The target is the Immunity protein 30 domain-containing protein from Flavobacterium.

Target sequence: MWSDRYYYLNIYSDKELSTSFNTLEIRNFLESLKELKKKSDFVFNNQTDFPFTIIILLNARNIDSWSDKDVNESKTNLLSIVCAKSNDEDFKILKETFIKIAKFLNWKLIEEDSENEIKN

Starting minibinder sequence: NELDEVAAKIFFAFKGVKAGEKVVIKAKGPNETISFTRKEGESAIDAFDRLVELHPEVIEIVDQ

Here is the predicted structure of the unmutated complex.
Amino acid sequence: MWSDRYYYLNIYSDKELSTSFNTLEIRNFLESLKELKKKSDFVFNNQTDFPFTIIILLNARNIDSWSDKDVNESKTNLLSIVCAKSNDEDFKILKETFIKIAKFLNWKLIEEDSENEIKN
Amino acid sequence: NELDEVAAKIFFAFKGVKAGEKVVIKAKGPNETISFTRKEGESAIDAFDRLVELHPEVIEIVDQ
């Protein structure tokens, strides 16, 4: 199945999305990471030599239902992530990157359907 | 790569719709759009897999 090619992850404070962070500060932090480049004001993807990922910065009401219009220049409460599942080494690199982001925000890295927290 | 970006875009499109709602997906080739409805009780991931099963052209790379 095609969905088996990817991990589907989220970074948020809690299921209620009760905590937001300044969007510009998130953008600046992500721009400082060697693994990522900015694709647009609210979208980041992998640098050329790094495994595939896309990250979207959102101010959503619901983790399970949002659109690309749920962006906000000031507030972000959810990062939605799709990334490659190609091999363990690639995922280790990506996981370390996502955990750095979660620590910067003091939020949690959560797998989409299982809702399991991903830790080192 | 272009295939991974298409897959991610399709997944994100399904996050934005509810059960019974239609998603319009643009694909390369002679059929530029595909209309597809998310089923009741179907996750965005399950809808993505069902779309690819029925319309494999949505994930094909078209030679430029």
């Amino acid at each position: 199945m095609w969905s088996d090619r990817y991990y589907y992850l989220n970074i948020y404070s809690d299921k209620e999305l009760s905590t937001s962070f300044n969007t510009l500060e998130i953008r600046n932090f992500l721009e400082s990471l060697k693994e990522l480049k900015k694709k647009s004001d609210f979208v980041f993807n992998n640098q050329t030599d790094f495994p595939f990922t896309i990250i979207i910065l959102l101010n959503a009401r619901n983790i399970d239902s949002w659109s690309d219009k749920d962006v906000n220049e000031s507030k972000t409460n959810l990062l939605s992530i799709v990334c490659a599942k190609s091999n363990d080494e690639d995922f280790k690199i990506l996981k370390e990157t996502f955990i750095k982001i979660a620590k910067f925000l003091n939020w949690k890295l959560i797998e989409e359907d299982s809702e399991n927290e991903i830790k080192n | 790569n272009e295939l991974d970006e298409v897959a991610a875009k399709i997944f994100f499109a399904f996050k934005g719709v509810k059960a019974g709602e239609k998603v319009v997906i643009k694909a390369k080739g002679p059929n530029e759009t595909i209309s597809f409805t998310r089923k009741e009780g179907e996750s965005a991931i399950d809808a993505f897999d069902r779309l690819v099963e029925l319309h494999p052209e949505v994930i094909e790379i078209v030679d430029q």

Every structure and binding outcome here is a computed prediction, not a measurement.

## Mutant 1

Gly16Ala + Glu21Ala is predicted to bind more tightly than the starting binder and becomes the reference, the design on which new mutants are built and against which they are judged. Gly16, in the binder's first helix, makes a backbone-to-backbone hydrogen bond with target Trp66. Alanine keeps that bond and adds a contact with target Ser67, while binder position 21, on the first strand, has no lasting target contact before or after. The extra packing and alanine's preference for helices are plausible explanations, though the two mutations are not separated here.

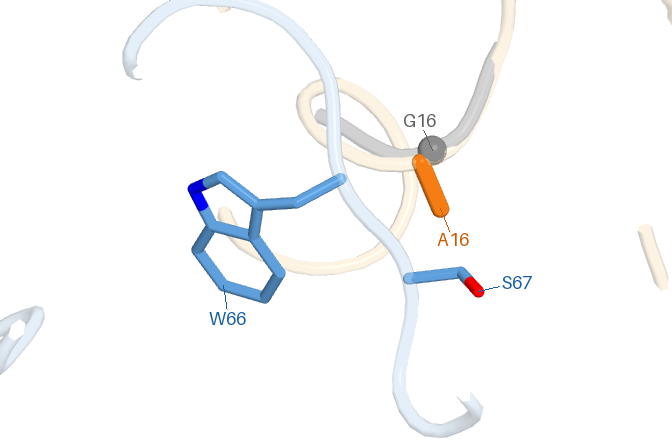
Gly16Ala beside target Trp66 and Ser67, with the old side chain in gray, the new one in orange and target residues in blue. The close-ups each come from a single predicted structure, whose polar contacts are dashed; the text counts only contacts that most of the models share.

## Mutant 2

Ala7Thr + Phe12Met + Ile45Met is expected to reduce affinity sharply. In the reference, Ala7 lies against target Trp2 and Tyr6, Ile45 against target Tyr8 and Glu112, and Phe12 in a hydrophobic patch of target Ile54, Ile56, Trp66 and Val82. The mutant cannot be placed reliably on the target. Losing the aromatic ring or crowding position 7 could be responsible, but no single mutation can be blamed.

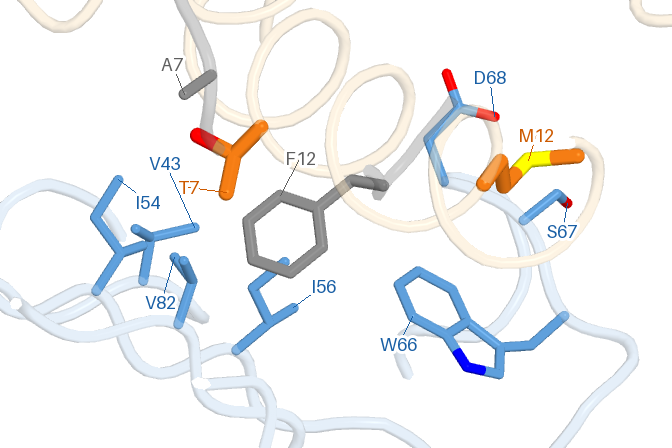
Phe12Met and Ala7Thr, with target Val43, Ile54, Ile56, Trp66, Ser67, Asp68 and Val82.

## Mutant 3

With Val58Tyr, the modelled interaction gets much weaker. Val58 sits in a binder loop and only grazes target Trp2, and with tyrosine there is no dependable binding arrangement to inspect. So slight a contact does not explain the loss, although the larger ring may disturb the loop or its neighbours.

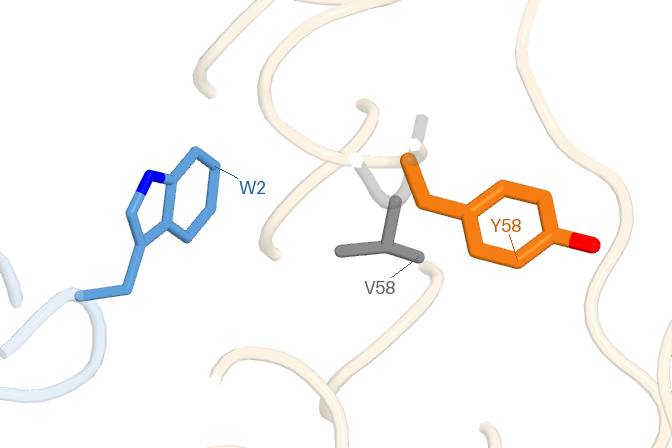
Val58Tyr and target Trp2.

## Mutant 4

Phe11Tyr + Val52Ile + Ile61Ser is expected to be a much weaker binder. Like the phenylalanine it replaces, Tyr11 rests against target Tyr8 and Val82, and its contact with target Glu112 becomes a hydrogen bond. Binder position 52 still meets target Trp2, but binder Val6, Ala7 and Ile10 no longer do. Position 61, on the binder's third strand, stays clear of the target, so any cost of serine there may come through the fold. An added hydrogen bond is no guarantee of a predicted gain.

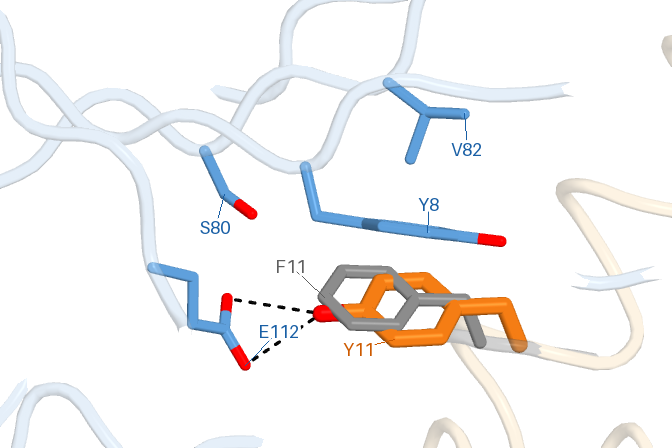
Phe11Tyr among target Tyr8, Ser80, Val82 and Glu112.

## Mutant 5

Ile10Val makes the modelled interface deteriorate markedly. Ile10 reaches from the binder's first helix to target Trp2, whereas valine, a carbon shorter, does not. Binder Val6 and Ala7 also lose that tryptophan, and binder Phe11 loses target Glu112, while binder Asp49 gains contact with target Ser3. The shorter side chain may change how the helix sits, though these shifts alone need not explain so large a drop.

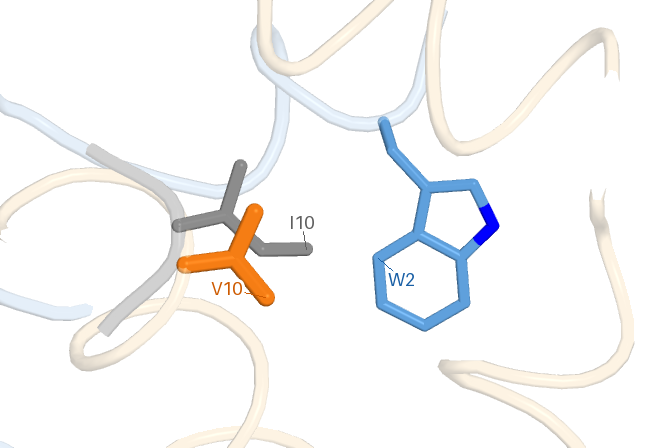
Ile10Val shown with target Trp2.

## Mutant 6

Glu5Leu is predicted to bind far more weakly. The reference has a salt bridge from Glu5, on its first helix, to target Lys39. The mutant's placement is uncertain, but leucine cannot supply that charge pairing, which suggests that this site needs the acid more than it needs hydrophobic bulk.

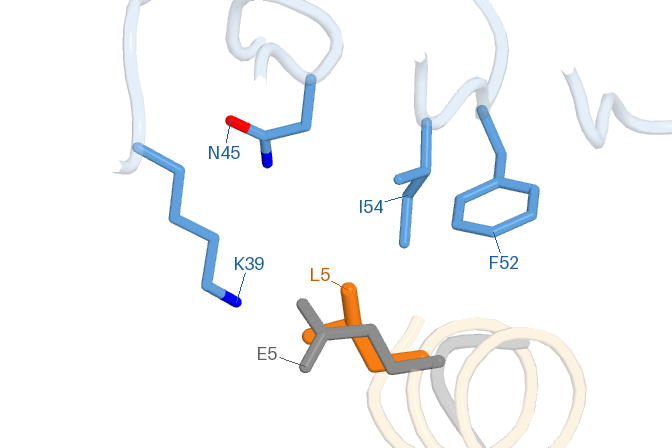
Glu5Leu with target Lys39, Asn45, Phe52 and Ile54.

## Mutant 7

Ala16Gly + Val58Ala is expected to reduce affinity. Back as glycine, binder position 16 keeps its backbone hydrogen bond to target Trp66 but gives up target Ser67. Binder position 58 loses its faint touch on target Trp2, and binder Val6, Ala7 and Ile10 also part from that ring. This agrees with a benefit from Ala16, although a second mutation again clouds the comparison.

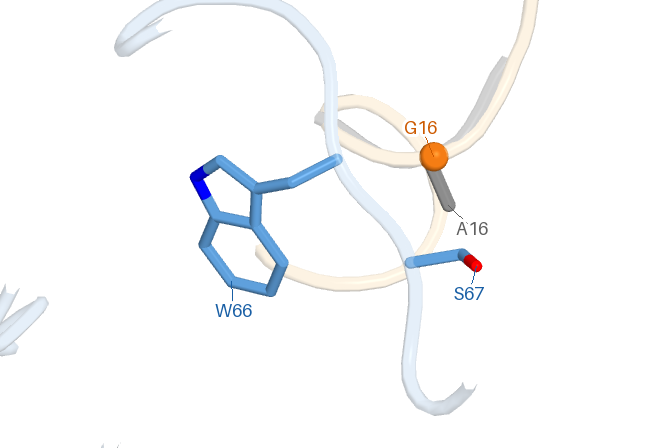
Ala16Gly alongside target Trp66 and Ser67.

## Mutant 8

For Asp4Leu + Ala16Trp + Phe48Ile, the modelled interaction gets far weaker, and no trustworthy complex emerges. Binder Asp4 normally hydrogen-bonds to target Tyr6 and lies against that ring and target Phe52, but leucine's side chain cannot make such a bond. Tryptophan adds considerable bulk where Ala16 meets target Ser67, and isoleucine removes the ring that binder Phe48 sets against target Trp2 and Ser3. Any of these could contribute.

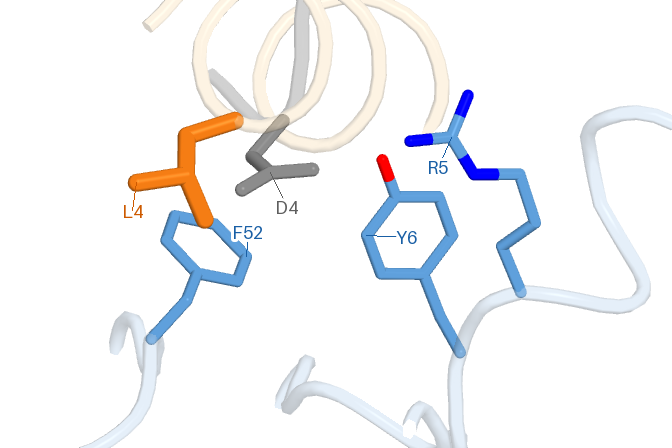
Asp4Leu, overlaid on the reference pose, with target Arg5, Tyr6 and Phe52.

## Mutant 9

Ile45Lys + Asp49Glu + Val52Lys is expected to be a far weaker binder. All three positions lie on the binder's second helix, where Ile45 contacts target Tyr8 and Glu112, Asp49 hydrogen-bonds to target Ser3, and Val52 leans on target Trp2. Two hydrophobic side chains become charged at once, which may be more than this face tolerates. With the mutant's position unresolved, the result says little about each substitution on its own.

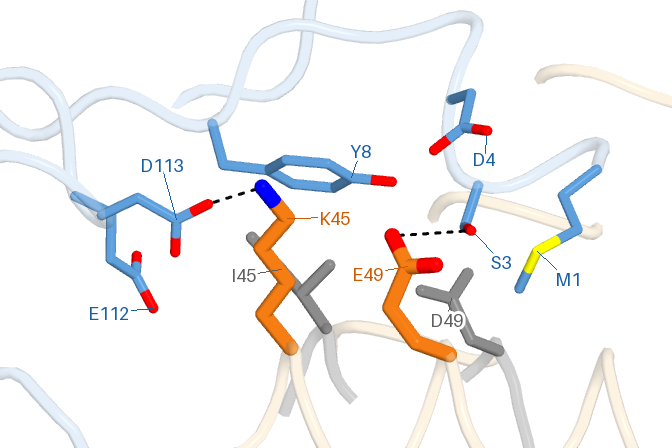
Ile45Lys and Asp49Glu, with target Met1, Ser3, Asp4, Tyr8, Glu112 and Asp113.

## Mutant 10

Asp4Arg is predicted to bind much more weakly. A long, positive side chain replaces the binder's short acid beside target Tyr6 and Phe52, and the model finds no convincing fit. This isolates position 4 as sensitive, though the cause could be size, charge or loss of the aspartate's hydrogen bond.

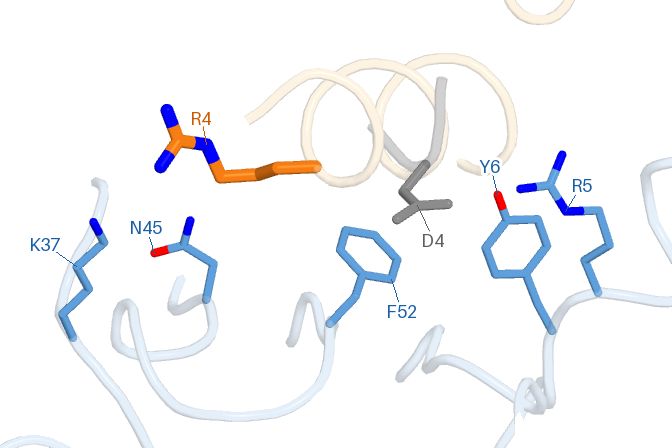
Asp4Arg, superimposed on the reference pose, with target Arg5, Tyr6, Lys37, Asn45 and Phe52.

## Mutant 11

With Asp4His + Asp49Glu, the modelled interface deteriorates severely. Both binder aspartates make hydrogen bonds in the reference, Asp4 to target Tyr6 and Asp49 to target Ser3, and the new geometry is too uncertain to read. Leucine, arginine and histidine at position 4 all accompany large predicted losses, suggesting a preference for aspartate, although only arginine is tested alone.

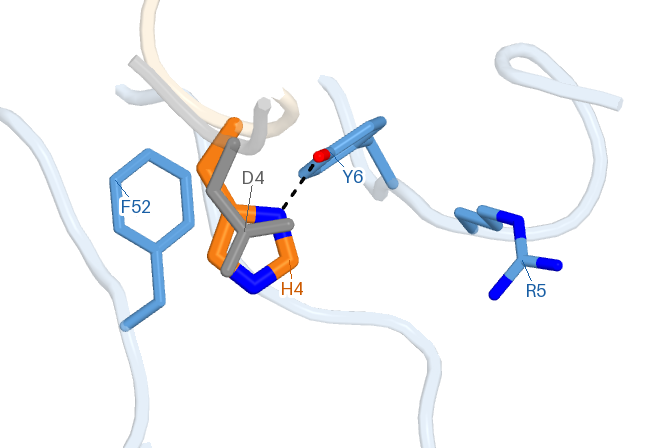
Asp4His near target Arg5, Tyr6 and Phe52.

## Mutant 12

Glu5Met + Ser43Asp is expected to reduce affinity greatly, and it leaves the binding mode undefined. Methionine, like leucine earlier, cannot form the salt bridge to target Lys39. Ser43, in a binder loop, hydrogen-bonds to target Asp113, so aspartate there could bring two negative charges together. Either electrostatic change might account for the result.

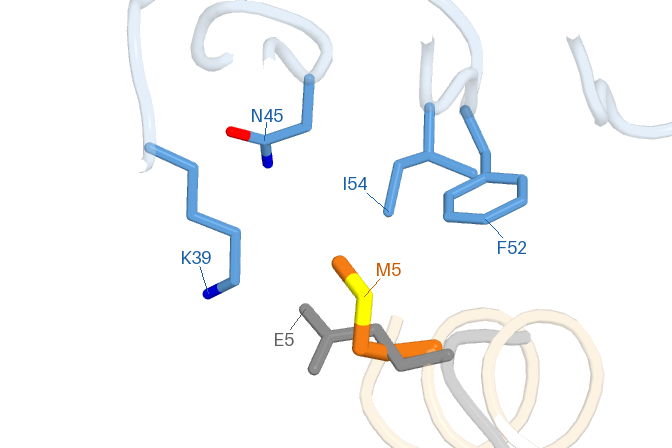
Glu5Met with target Lys39, Asn45, Phe52 and Ile54.

## Mutant 13

Ala7Leu is expected to be a much weaker binder. The methyl group of binder Ala7 fits against target Trp2 and Tyr6, and with leucine the model no longer settles on a reliable complex. Together with the earlier mutant containing threonine here, this suggests that the two rings leave room for only a small side chain.

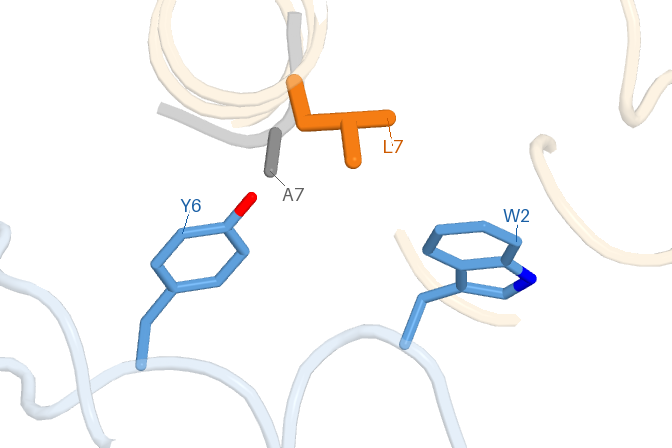
Ala7Leu beside target Trp2 and Tyr6.

## Mutant 14

With Phe14Met, the modelled interaction gets stronger, and this mutant becomes the reference. Neither side chain at this first-helix position makes a persistent target contact. Elsewhere, binder Asp49 regains hydrogen bonds present in the starting design, to the backbone of target Trp2 and Ser3, while binder Val6, Ala7 and Ile10 lose touch with that tryptophan. Much the same exchange occurs in mutant 4, so the contacts do not explain the gain. An adjustment within the binder is possible.

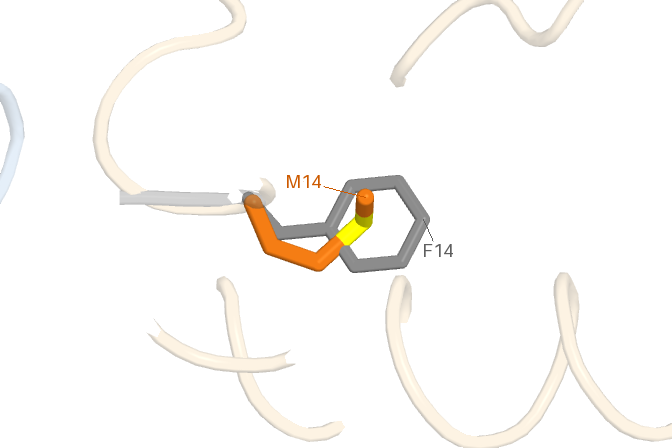
Phe14Met, with no target residue near enough to be drawn.

## Mutant 15

Val52Lys is predicted to bind more weakly than the new reference. Lysine still lies against target Trp2, as valine does, but binder Ile59 loses its contact with that ring. A compact hydrophobic residue probably suits the tryptophan's surroundings better than a flexible, charged one.

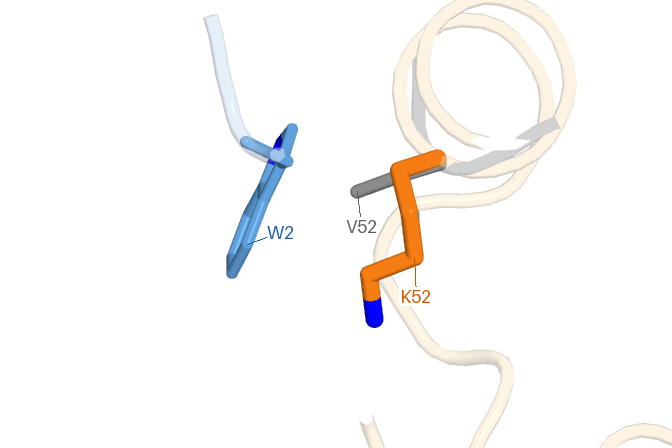
Val52Lys next to target Trp2.

## Mutant 16

Ile45Lys + Phe48Tyr + Asp49Glu is expected to enhance affinity greatly, and all three mutations pass into the reference. Binder Lys45 preserves isoleucine's contacts with target Tyr8 and Glu112 and adds a salt bridge to target Asp113. Binder Tyr48 keeps phenylalanine's contacts with target Trp2 and Ser3, and now both touches and hydrogen-bonds to target Tyr8. On the binder's first helix, Asp4 gains a backbone hydrogen bond to target Tyr6, and Val6 and Ala7 return to target Trp2.

There are apparent costs. Binder Glu49 loses aspartate's hydrogen bonds to target Trp2 and Ser3 and sits near the like charges of target Asp4 and Asp113, while binder Ser43 loses its bond to target Asp113. Lys45 and Tyr48 therefore look like the useful changes, but neither is isolated. Mutant 9 also carries Lys45 and Glu49, so their effect seems to depend on the accompanying residues.

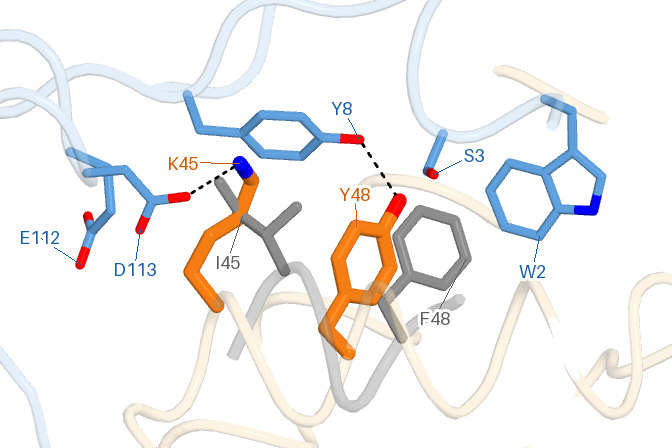
Ile45Lys and Phe48Tyr, with target Trp2, Ser3, Tyr8, Glu112 and Asp113.

## Mutant 17

Ala44Ser + Pro56Ala makes the modelled interaction much weaker. In the reference, the backbone of Ala44, in the second helix, hydrogen-bonds to target Asp64, and that of Pro56, in a loop, to target Trp2. Both bonds disappear, with Ser44 only brushing its partner and Ala56 making no steady contact. The original side chains may help hold the binder's backbone in position, proline perhaps through its rigidity.

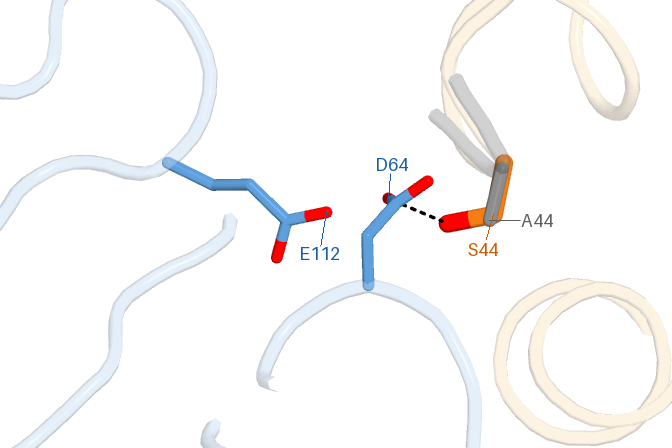
Ala44Ser with target Asp64 and Glu112.

## Mutant 18

Val6Leu + Val52Lys is predicted to bind far more weakly. Despite its greater size, leucine loses the contact of binder Val6 with target Trp2. Binder Lys52 retains valine's contacts with target Met1 and Trp2 but not Ser3. Binder Leu3 also leaves the tryptophan, and binder Asp4 loses its backbone bond to target Tyr6, suggesting that the start of the first helix shifts. Val52Lys is already unfavorable alone in mutant 15, so Val6Leu cannot be assigned the whole loss.

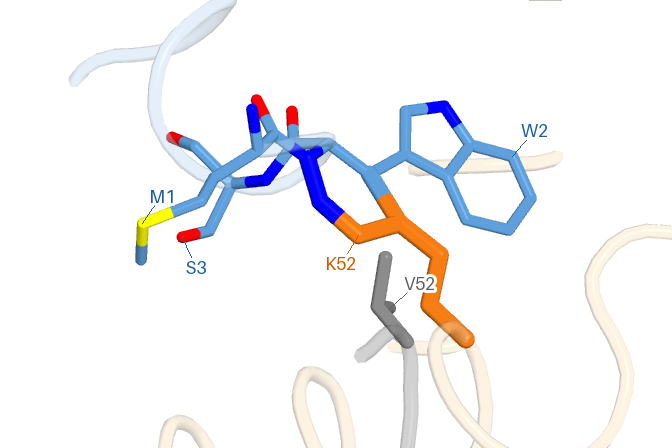
Val52Lys with target Met1, Trp2 and Ser3.

## Mutant 19

With Tyr48Ser, the modelled interface deteriorates sharply. Serine keeps a hydroxyl but loses all of tyrosine's contacts with target Trp2, Ser3 and Tyr8, including the hydrogen bond. Binder Lys15 and Arg38 also lose contacts with target Asp64. This single mutation points to the importance of the ring's bulk and reach, without showing how much tyrosine adds over phenylalanine.

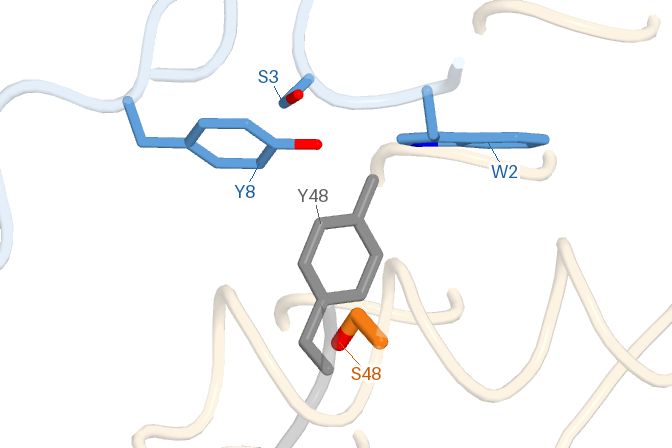
Tyr48Ser with target Trp2, Ser3 and Tyr8.

## The final design

The best design is mutant 16, which is predicted to bind far more tightly than the start. It carries Phe14Met + Gly16Ala + Glu21Ala + Ile45Lys + Phe48Tyr + Asp49Glu.

Final sequence: NELDEVAAKIFFAMKAVKAGAKVVIKAKGPNETISFTRKEGESAKDAYERLVELHPEVIEIVDQ

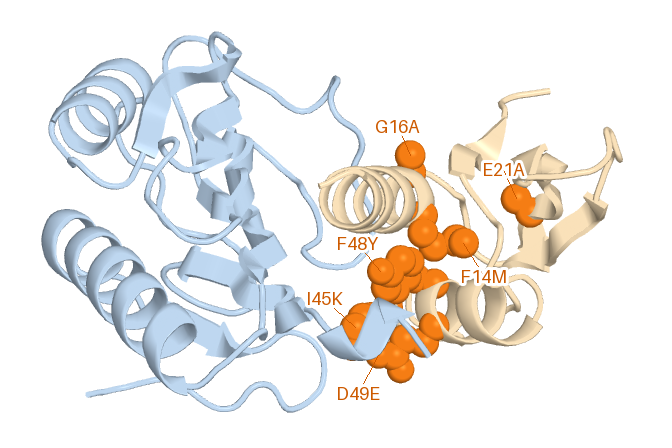
The whole final complex, with the target in pale blue, the binder in pale orange and side chains that differ from the start as orange spheres.

## What the target wants

The predictions favor a first helix that combines large hydrophobic side chains with small ones. Binder Phe12 covers the patch around target Ile54, Ile56, Trp66 and Val82, binder Phe11 meets target Tyr8, and a small Ala7 fits against target Trp2 and Tyr6. Polar contacts flank this core. At one end, binder Asp4 hydrogen-bonds to target Tyr6 and binder Glu5 pairs with target Lys39. At the other, binder Lys15 pairs with target Glu112 and joins binder Ala16 in backbone bonding to target Trp66.

On the second helix, the favored combination has lysine at 45 facing target Asp113, tyrosine at 48 spanning target Trp2 and Tyr8, and a compact hydrophobic residue at 52 against target Trp2. Binder Met14 is also favored, for reasons the contacts do not reveal, whereas binder Ala21 and Glu49 are carried along with no evidence that they help individually.

The predictions argue against replacing the acids at binder positions 4 and 5, enlarging 7, shortening 10, removing the ring at 48, or placing lysine at 52 or tyrosine at 58. Less directly, because the evidence comes from combined mutations, they also favor keeping binder Val6, Phe12, Ala44 and Pro56.